# Mutating a nanobody against an XRE family transcriptional regulator

A helical glutamate marked the binding site on the target, a DNA-binding XRE family transcriptional regulator from Oscillospiraceae: several side chains of the starting nanobody's CDR3 converged on it. All structures were computed, and every verdict on binding came from a prediction about the interface, not from measurement.

Target sequence: MRGDRLADLRKDKGLTQQDLANELNISYHTISSYETNRSNPDDEMKIKIARIFDVTLDYLLGLIDEQVSFRRDNPVDLTEEGLIRAISEKHRELGEYMELLREVHKSKE

Starting nanobody, numbered sequentially: QVQLVESGGGLVQAGDSLTLSCAASGRQFSAYSMGWFRQHPGKEREFVASIDSNDGRTYYADSVKGRFTISRDDVKNMVYLQMNSLKPEDTAVYYCAASLITYGAVSESDFSYWGQGTQVTVSS

Computed backbone of the complex, before any changes:
């Protein structure tokens, strides 16, 4: 598991190592060892960590670099308002990729 | 650490309504999914309702769906359970619970912090 990603996710959520240790019912030292890659959690612990931070196991393990929500917990609301909201979110996501593409193009100059 | 204190329990008659409250103390209340469980005499605790920390999506046990409503106030650090159309089978000790799991916390094992419980008794 990428311990650096665990540390970043914990800090982004405003949690101390002790906060996370209490939640997982493990010691502070064990959290510190995960975050410094001195030890690795088992699969059940990895799943719980992914649920706490709403990330994929692929992200935690370093297989992908994008933080993708593991949960698809907002099914598309088929009302007009819900569809407009979903379209707006997809449009924002597209804009982020278009900005990345512009940066890649600049680096080729 | 999160500390949880339930209140609002009591004796009511079948068909009555009752609101349970849970006061939460500790860091980062908005980061916690919150839930209500209940324990009938001589039985294990059972899930009643939960509300996600992220988007406030709610989950209910089938036995209470349509009658109970969970809500939260992140400014006051409060969780509520509105209980309508109470039945004698709703008689139990009700526990407030908290978890850092972002979504879909519905199992007892998903929750790490628990209150001491408040008694609800529904007489026929």
């Amino acid at each position: 598991m990428r311990g650096d990603r665990l540390a970043d996710l914990r800090k982004d959520k405003g949690l101390t190592q002790q906060d996370l240790a209490n939640e997982l019912n493990i010691s502070y030292h064990t959290i510190s060892s995960y975050e410094t890659n001195r030890s690795n959690p088992d699969d059940e612990m990895k799943i719980k960590i992914a649920r706490i931070f709403d990330v994929t196991l692929d992200y935690l393990l370093g297989l992908i670099d994008e933080q993708v929500s593991f949960r698809r917990d907002n099914p598309v609301d088929l009302t007009e308002e819900g569809l407009i909201r979903a379209i707006s979110e997809k449009h924002r996501e597209l804009g982020e990729y278009m900005e990345l593409l512009r940066e890649v193009h600049k680096s080729k100059e | 650490q999160v500390q949880l204190v339930e209140s609002g329990g009591g004796l009511v008659q079948a068909g009555d309504s009752l609101t349970l409250s849970c006061a939460a103390s500790g860091r980062q209340f908005s980061a916690y999914s919150m839930g209500w469980f209940r324990q009938h005499p001589g039985k294990e605790r059972e899930f009643v309702a939960s509300i996600d920390s992220n988007d406030g999506r709610t989950y209910y046990a089938d036995s209470v769906k349509g009658r109970f409503t969970i809500s939260r106030d992140d400014v006051k650090n409060m969780v509520y359970l509105q209980m309508n159309s109470l039945k004698p089978e709703d008689t139990a000790v009700y526990y407030c619970a908290a978890s850092l799991i972002t979504y879909g916390a519905v199992s007892e094992s998903d929750f790490s912090y628990w209150g001491q419980g408040t008694q609800v008794t529904v007489s026929s």

That glutamate, E23, shared the target's helical surface with K13, D19, N22, R51 and I52, while loops contributed G14, L15, T16, D54, F70 and R71. Each mutant was compared with its parent, the best design at that point. All mutations were in the nanobody.

## 1. R27F

R27, in CDR1, formed a salt bridge with target D19 and a hydrogen bond to the backbone of target G14. The predicted effect of R27F on binding was a large reduction. The mutant could not be docked with confidence, plausibly because phenylalanine offers neither charge nor a side-chain hydrogen bond donor.

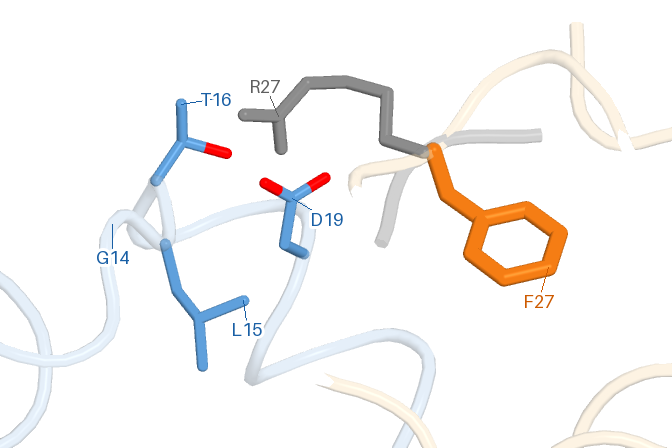
R27F beside target G14 and D19, with the old side chain gray, the new one orange and target residues blue. Each close-up shows one of several predicted models, with close polar atoms joined by dashes; the discussion ignores those that don't recur across predictions.

## 2. D110G

D110, in CDR3, was paired with target R51. For D110G, predicted binding deteriorated sharply, and no reliable complex emerged. Glycine removed the salt bridge and may also have loosened the loop.

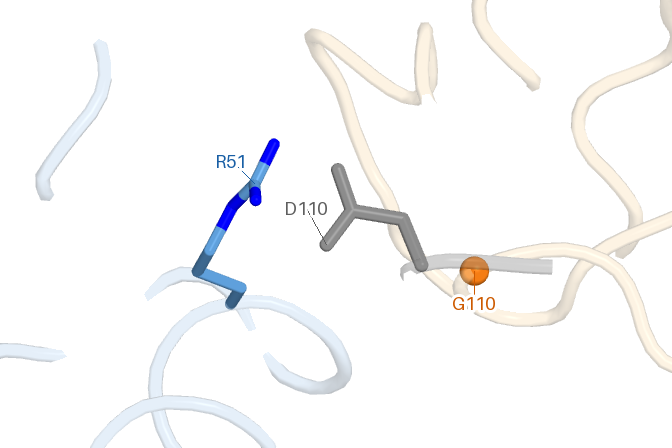
D110G near target R51.

## 3. Q28T+D52N

Q28 in CDR1 rested against target G14, and D52 in CDR2 formed a salt bridge with target R71. Modelled binding after Q28T+D52N declined, and the pose became uncertain. Neutralizing the aspartate was a possible cause, but the mutations were never separated.

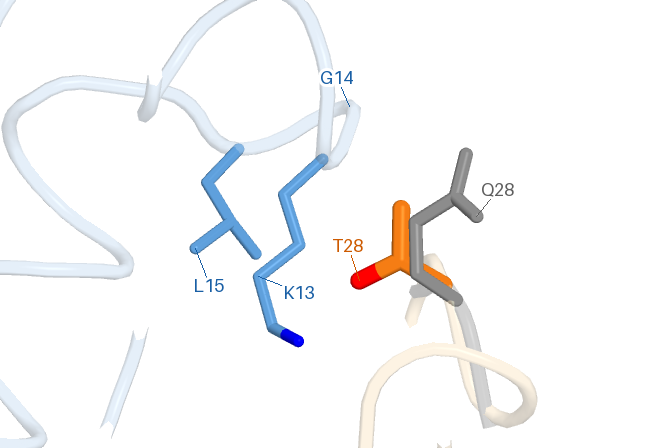
Q28T near target K13, G14 and L15.

## 4. D55Q

D55, in CDR2, only grazed target R71. D55Q was predicted to bind more loosely than the parent and gave no dependable pose. So faint a contact hardly explained the loss, although a negative charge near arginine may help even at a distance.

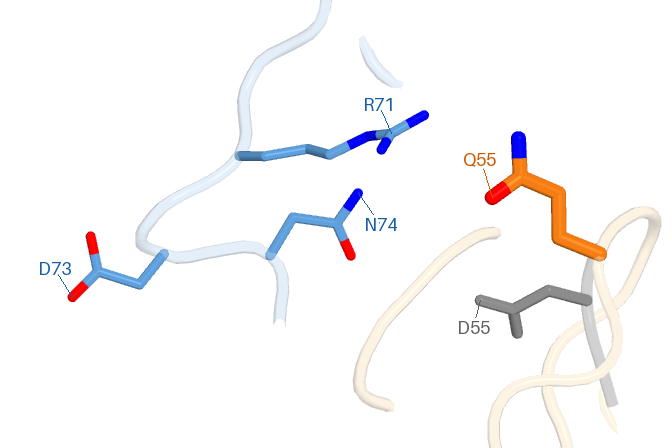
D55Q near target R71, D73 and N74.

## 5. S112P

S112, in CDR3, lay against target E23, hydrogen bonding to its side chain and backbone. The computed effect of S112P was an improvement, and it became the parent. Proline gave up those bonds but stayed against E23, while nanobody Q28 gained a hydrogen bond to the target's G14 backbone. The ring may have stiffened CDR3 in a suitable shape.

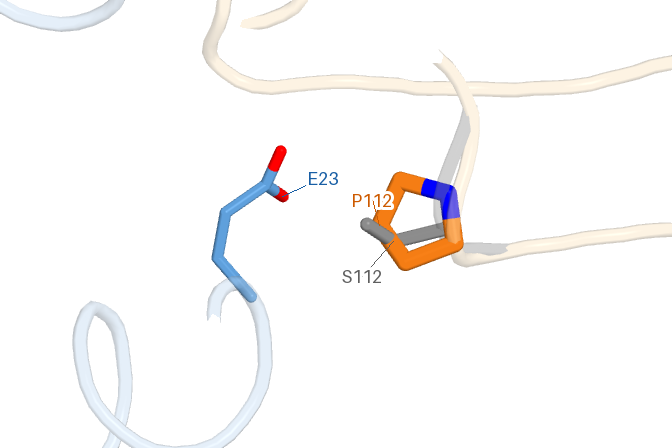
S112P beside target E23, with the old binder laid onto the new pose.

## 6. L100Y+D110Y

In CDR3, L100 nestled among target L15, E23 and I52, its backbone hydrogen bonded to E23, while D110 paired with target R51. For L100Y+D110Y, predicted binding fell steeply, with no trustworthy pose. Tyrosine may have crowded the leucine's niche, but losing D110 had already been costly alone, so L100Y could not be judged.

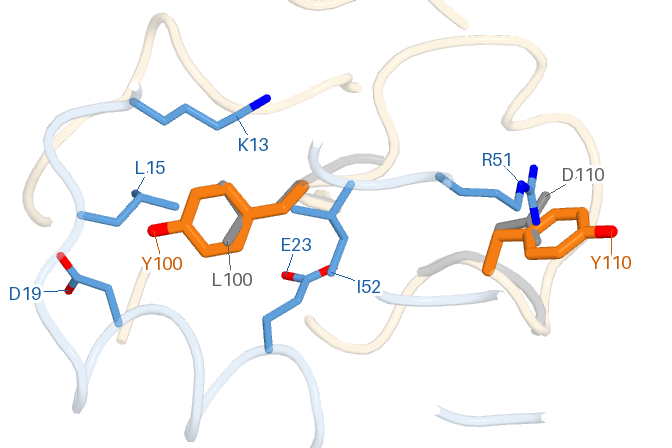
L100Y+D110Y laid onto the earlier design's pose, near target L15, E23, R51 and I52.

## 7. Y113L

Y113, in CDR3, touched target N22 and hydrogen bonded to the backbone of target E23. Expected binding after Y113L deteriorated. Leucine kept no consistent contact, suggesting that this polar stretch of helix suited tyrosine's reach and hydroxyl.

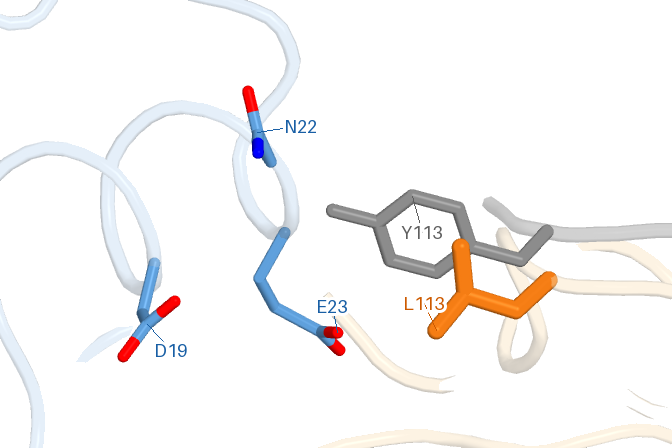
Y113L near target N22 and E23.

## 8. S99A

S99, in CDR3, hydrogen bonded to target E23. S99A was predicted to be a looser binder than the parent. Alanine scarcely reached E23, and the bond from nanobody Q28 to target G14 also disappeared. The glutamate's carboxylate probably needed the hydroxyl as a partner.

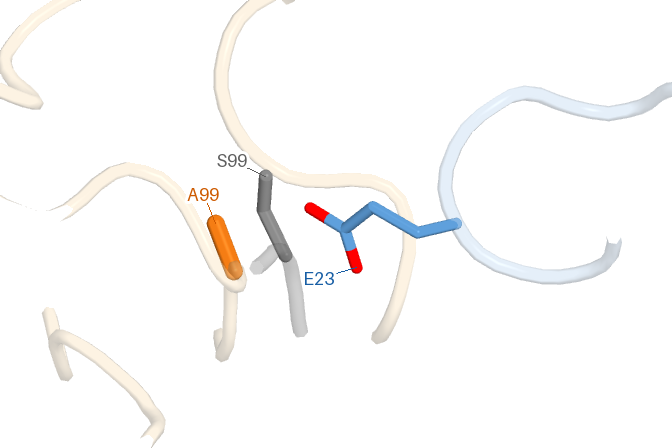
S99A beside target E23.

## 9. T102A

T102, in CDR3, hydrogen bonded to target K13 and the backbone of I52, touched target D54, and made a backbone-to-backbone bond with target R51. The predicted effect of T102A was an improvement, and it was carried forward. Only the bond to R51 remained, so the contacts did not explain the gain. A smaller side chain perhaps let the backbones meet with less strain.

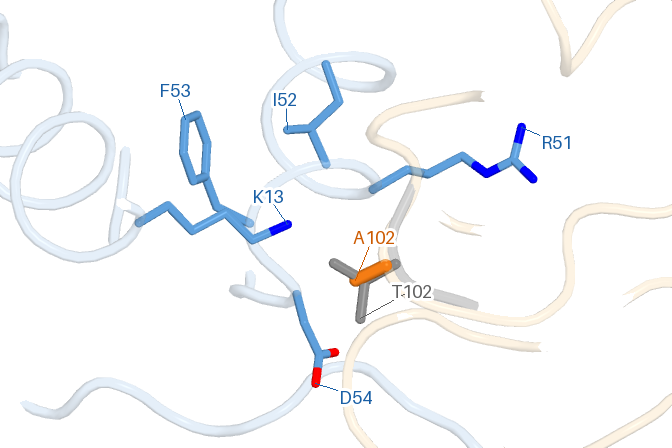
T102A among target K13, R51, I52 and D54.

## 10. L100S

L100 still sat among target L15, E23 and I52. For L100S, modelled binding worsened greatly, and the nanobody had no convincing placement. Small, polar serine presumably left the hydrophobic patch of L15 and I52 uncovered.

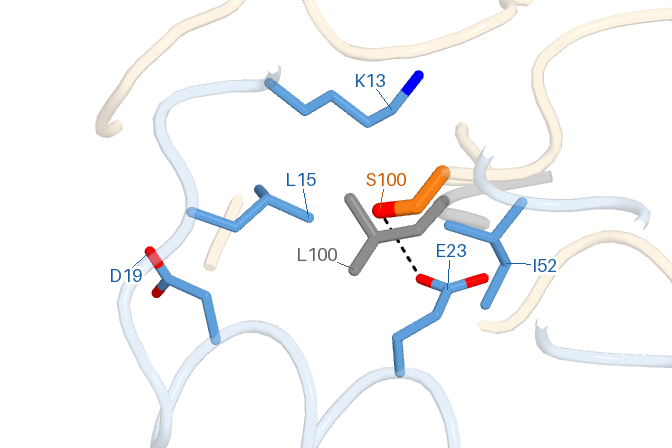
L100S near target L15, E23 and I52.

## 11. R57Y+A102V

R57, in CDR2, lay close to the like-charged target R71, and A102 held the backbone bond to target R51. Predicted binding after R57Y+A102V deteriorated. Valine kept that bond and touched target D54. Y57 met target R72, as did nanobody D52, D55 and Y59, while nanobody D55 and Y103 lost contacts with R71. Either this shift between arginines or the added bulk at 102 could have been responsible.

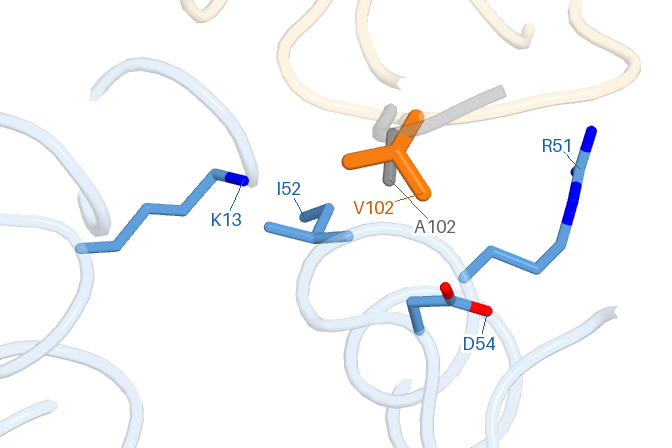
A102V among target K13, R51, I52 and D54.

## 12. R27K

R27 still bridged target D19 and the G14 backbone. R27K was expected to bind less tightly than the parent. Lysine held no lasting contact, although nanobody A31 gained one with target K13. Charge alone seemed insufficient: arginine's broad guanidinium group can engage a carboxylate and a carbonyl together, which neither lysine nor phenylalanine reproduced.

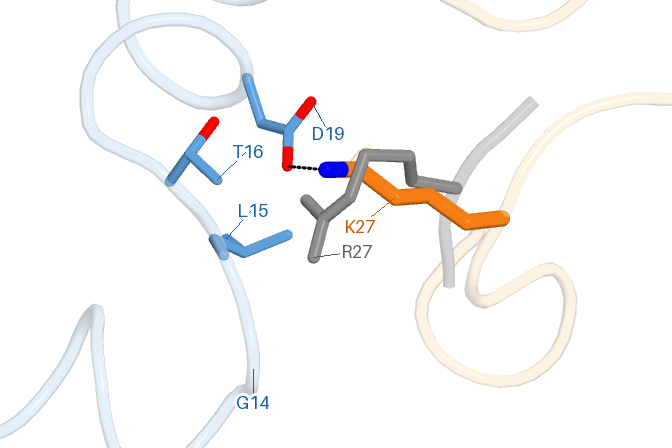
R27K near target G14 and D19.

## 13. S99T+Y103W

In CDR3, S99 bonded to target E23, while Y103 lay against target D54, F70 and R71 and hydrogen bonded to the F70 backbone. The computed effect of S99T+Y103W was an improvement, and both mutations entered the parent. Threonine preserved the bond to E23. Tryptophan kept the same neighbours but hydrogen bonded to D54 instead of F70. Its larger ring may have covered this loop surface better, though neither mutation was tested alone.

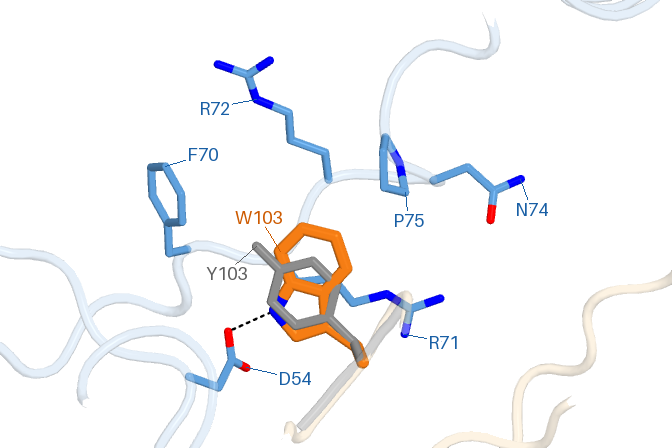
Y103W beside target D54, F70 and R71, with the old binder laid onto the new pose.

## 14. N54K

Nanobody N54, in CDR2, only brushed target D54 and R71. For N54K, predicted binding was essentially unchanged, and the parent was retained. Lysine formed a salt bridge with target D54, but the cost of desolvating and ordering a flexible side chain may have cancelled the benefit.

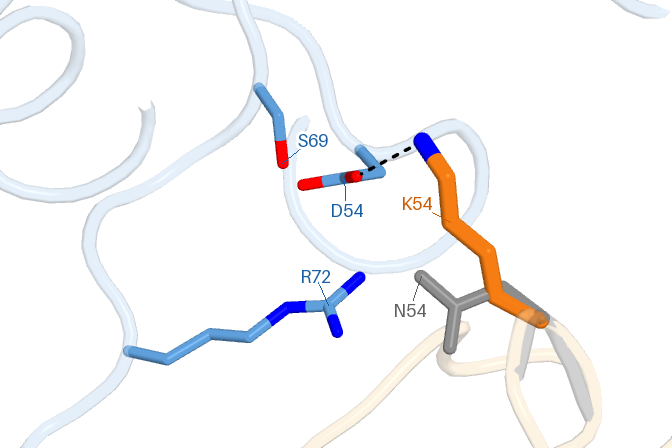
N54K near target D54, S69 and R72, with the old binder laid onto the new pose.

## 15. P112R

P112 rested against target E23. Modelled binding after P112R remained comparable, and proline was kept. Arginine touched target E23 and N25, while nanobody Y113 lost its bond to the E23 backbone. Positive charge near the glutamate may have offset the loss of proline's rigidity.

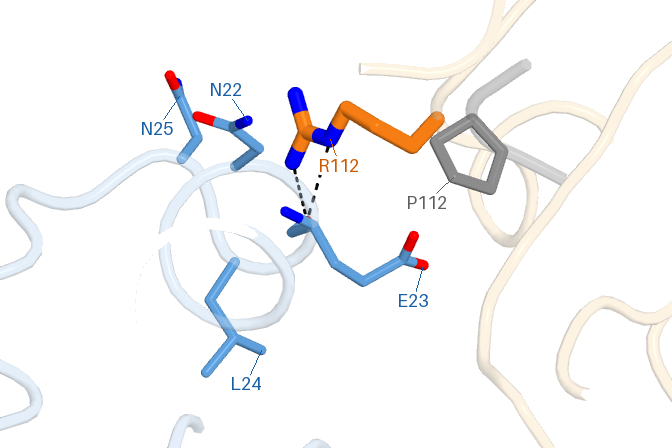
P112R beside target E23 and N25.

## 16. A102F

A102 met the target only through the backbone bond to R51. A102F was predicted to bind far more loosely than the parent. Phenylalanine kept that bond and contacted target D54, but nanobody W103 no longer rested on D54, nor Q28 on target G14. Together with the threonine and valine results, this suggested little room at 102.

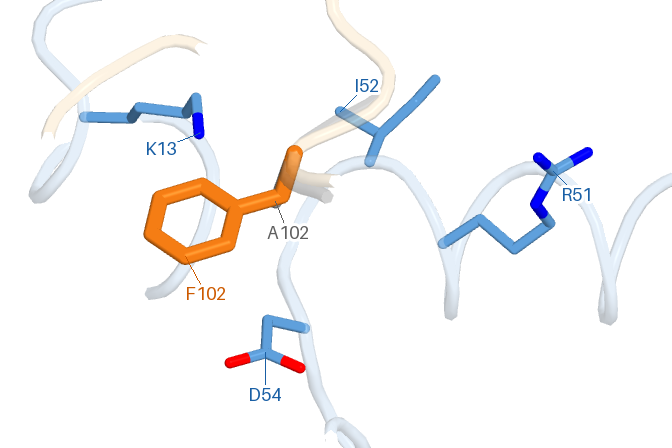
A102F among target K13, R51, I52 and D54.

## 17. P112E

P112 again started in contact with target E23. The predicted effect of P112E was a reduction. Glutamate stayed against E23 and hydrogen bonded to target N25, while nanobody Y113 lost its bond to the E23 backbone. Arginine had lost that bond without a net penalty, so repulsion from E23 was the likelier explanation.

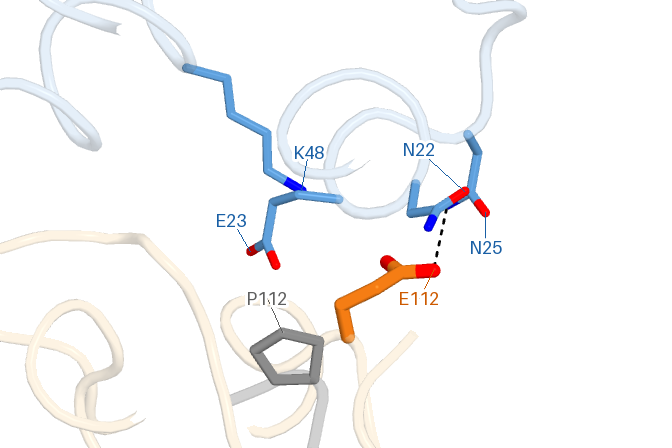
P112E beside target E23 and N25.

## What the predictions favored

The best design carried S99T+T102A+Y103W+S112P. Its interface was modelled with confidence, and its predicted binding was far better than that of the starting nanobody.

Final sequence: QVQLVESGGGLVQAGDSLTLSCAASGRQFSAYSMGWFRQHPGKEREFVASIDSNDGRTYYADSVKGRFTISRDDVKNMVYLQMNSLKPEDTAVYYCAATLIAWGAVSESDFPYWGQGTQVTVSS

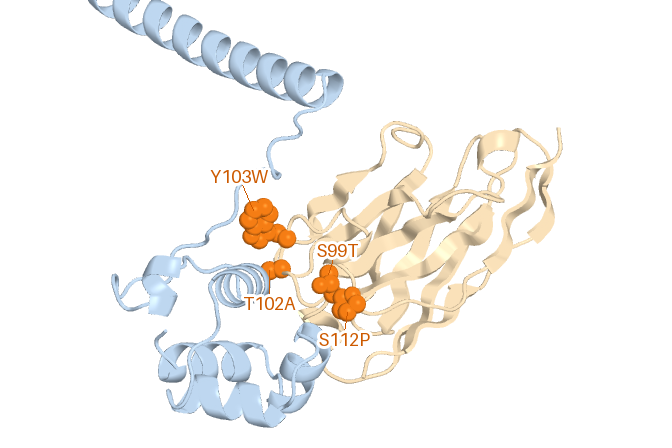
The final complex, with the target pale blue, the binder pale orange and side chains that differ from the start as orange spheres.

CDR3 carried most of the interface. Around target E23, the predictions favored a hydroxyl at nanobody position 99, proline or arginine at 112, and tyrosine at 113. They favored leucine at 100 against target L15 and I52, and alanine at 102, where the backbone met target R51. Tryptophan at 103 suited target D54, F70 and R71, although that evidence was shared with S99T. Among the charged residues, they favored R27 for target D19 and G14, D110 for target R51, and aspartate at 55, and possibly 52, near target R71.

The changes to avoid, by the same predictions, were bulk at 102, negative charge at 112, a small polar residue at 100, removal of the hydroxyl at 99 or the ring at 113, and replacement of R27, D55 or D110. Extra contacts did not reliably help: at 102 and 112, the modelled interface improved when side-chain hydrogen bonds were given up.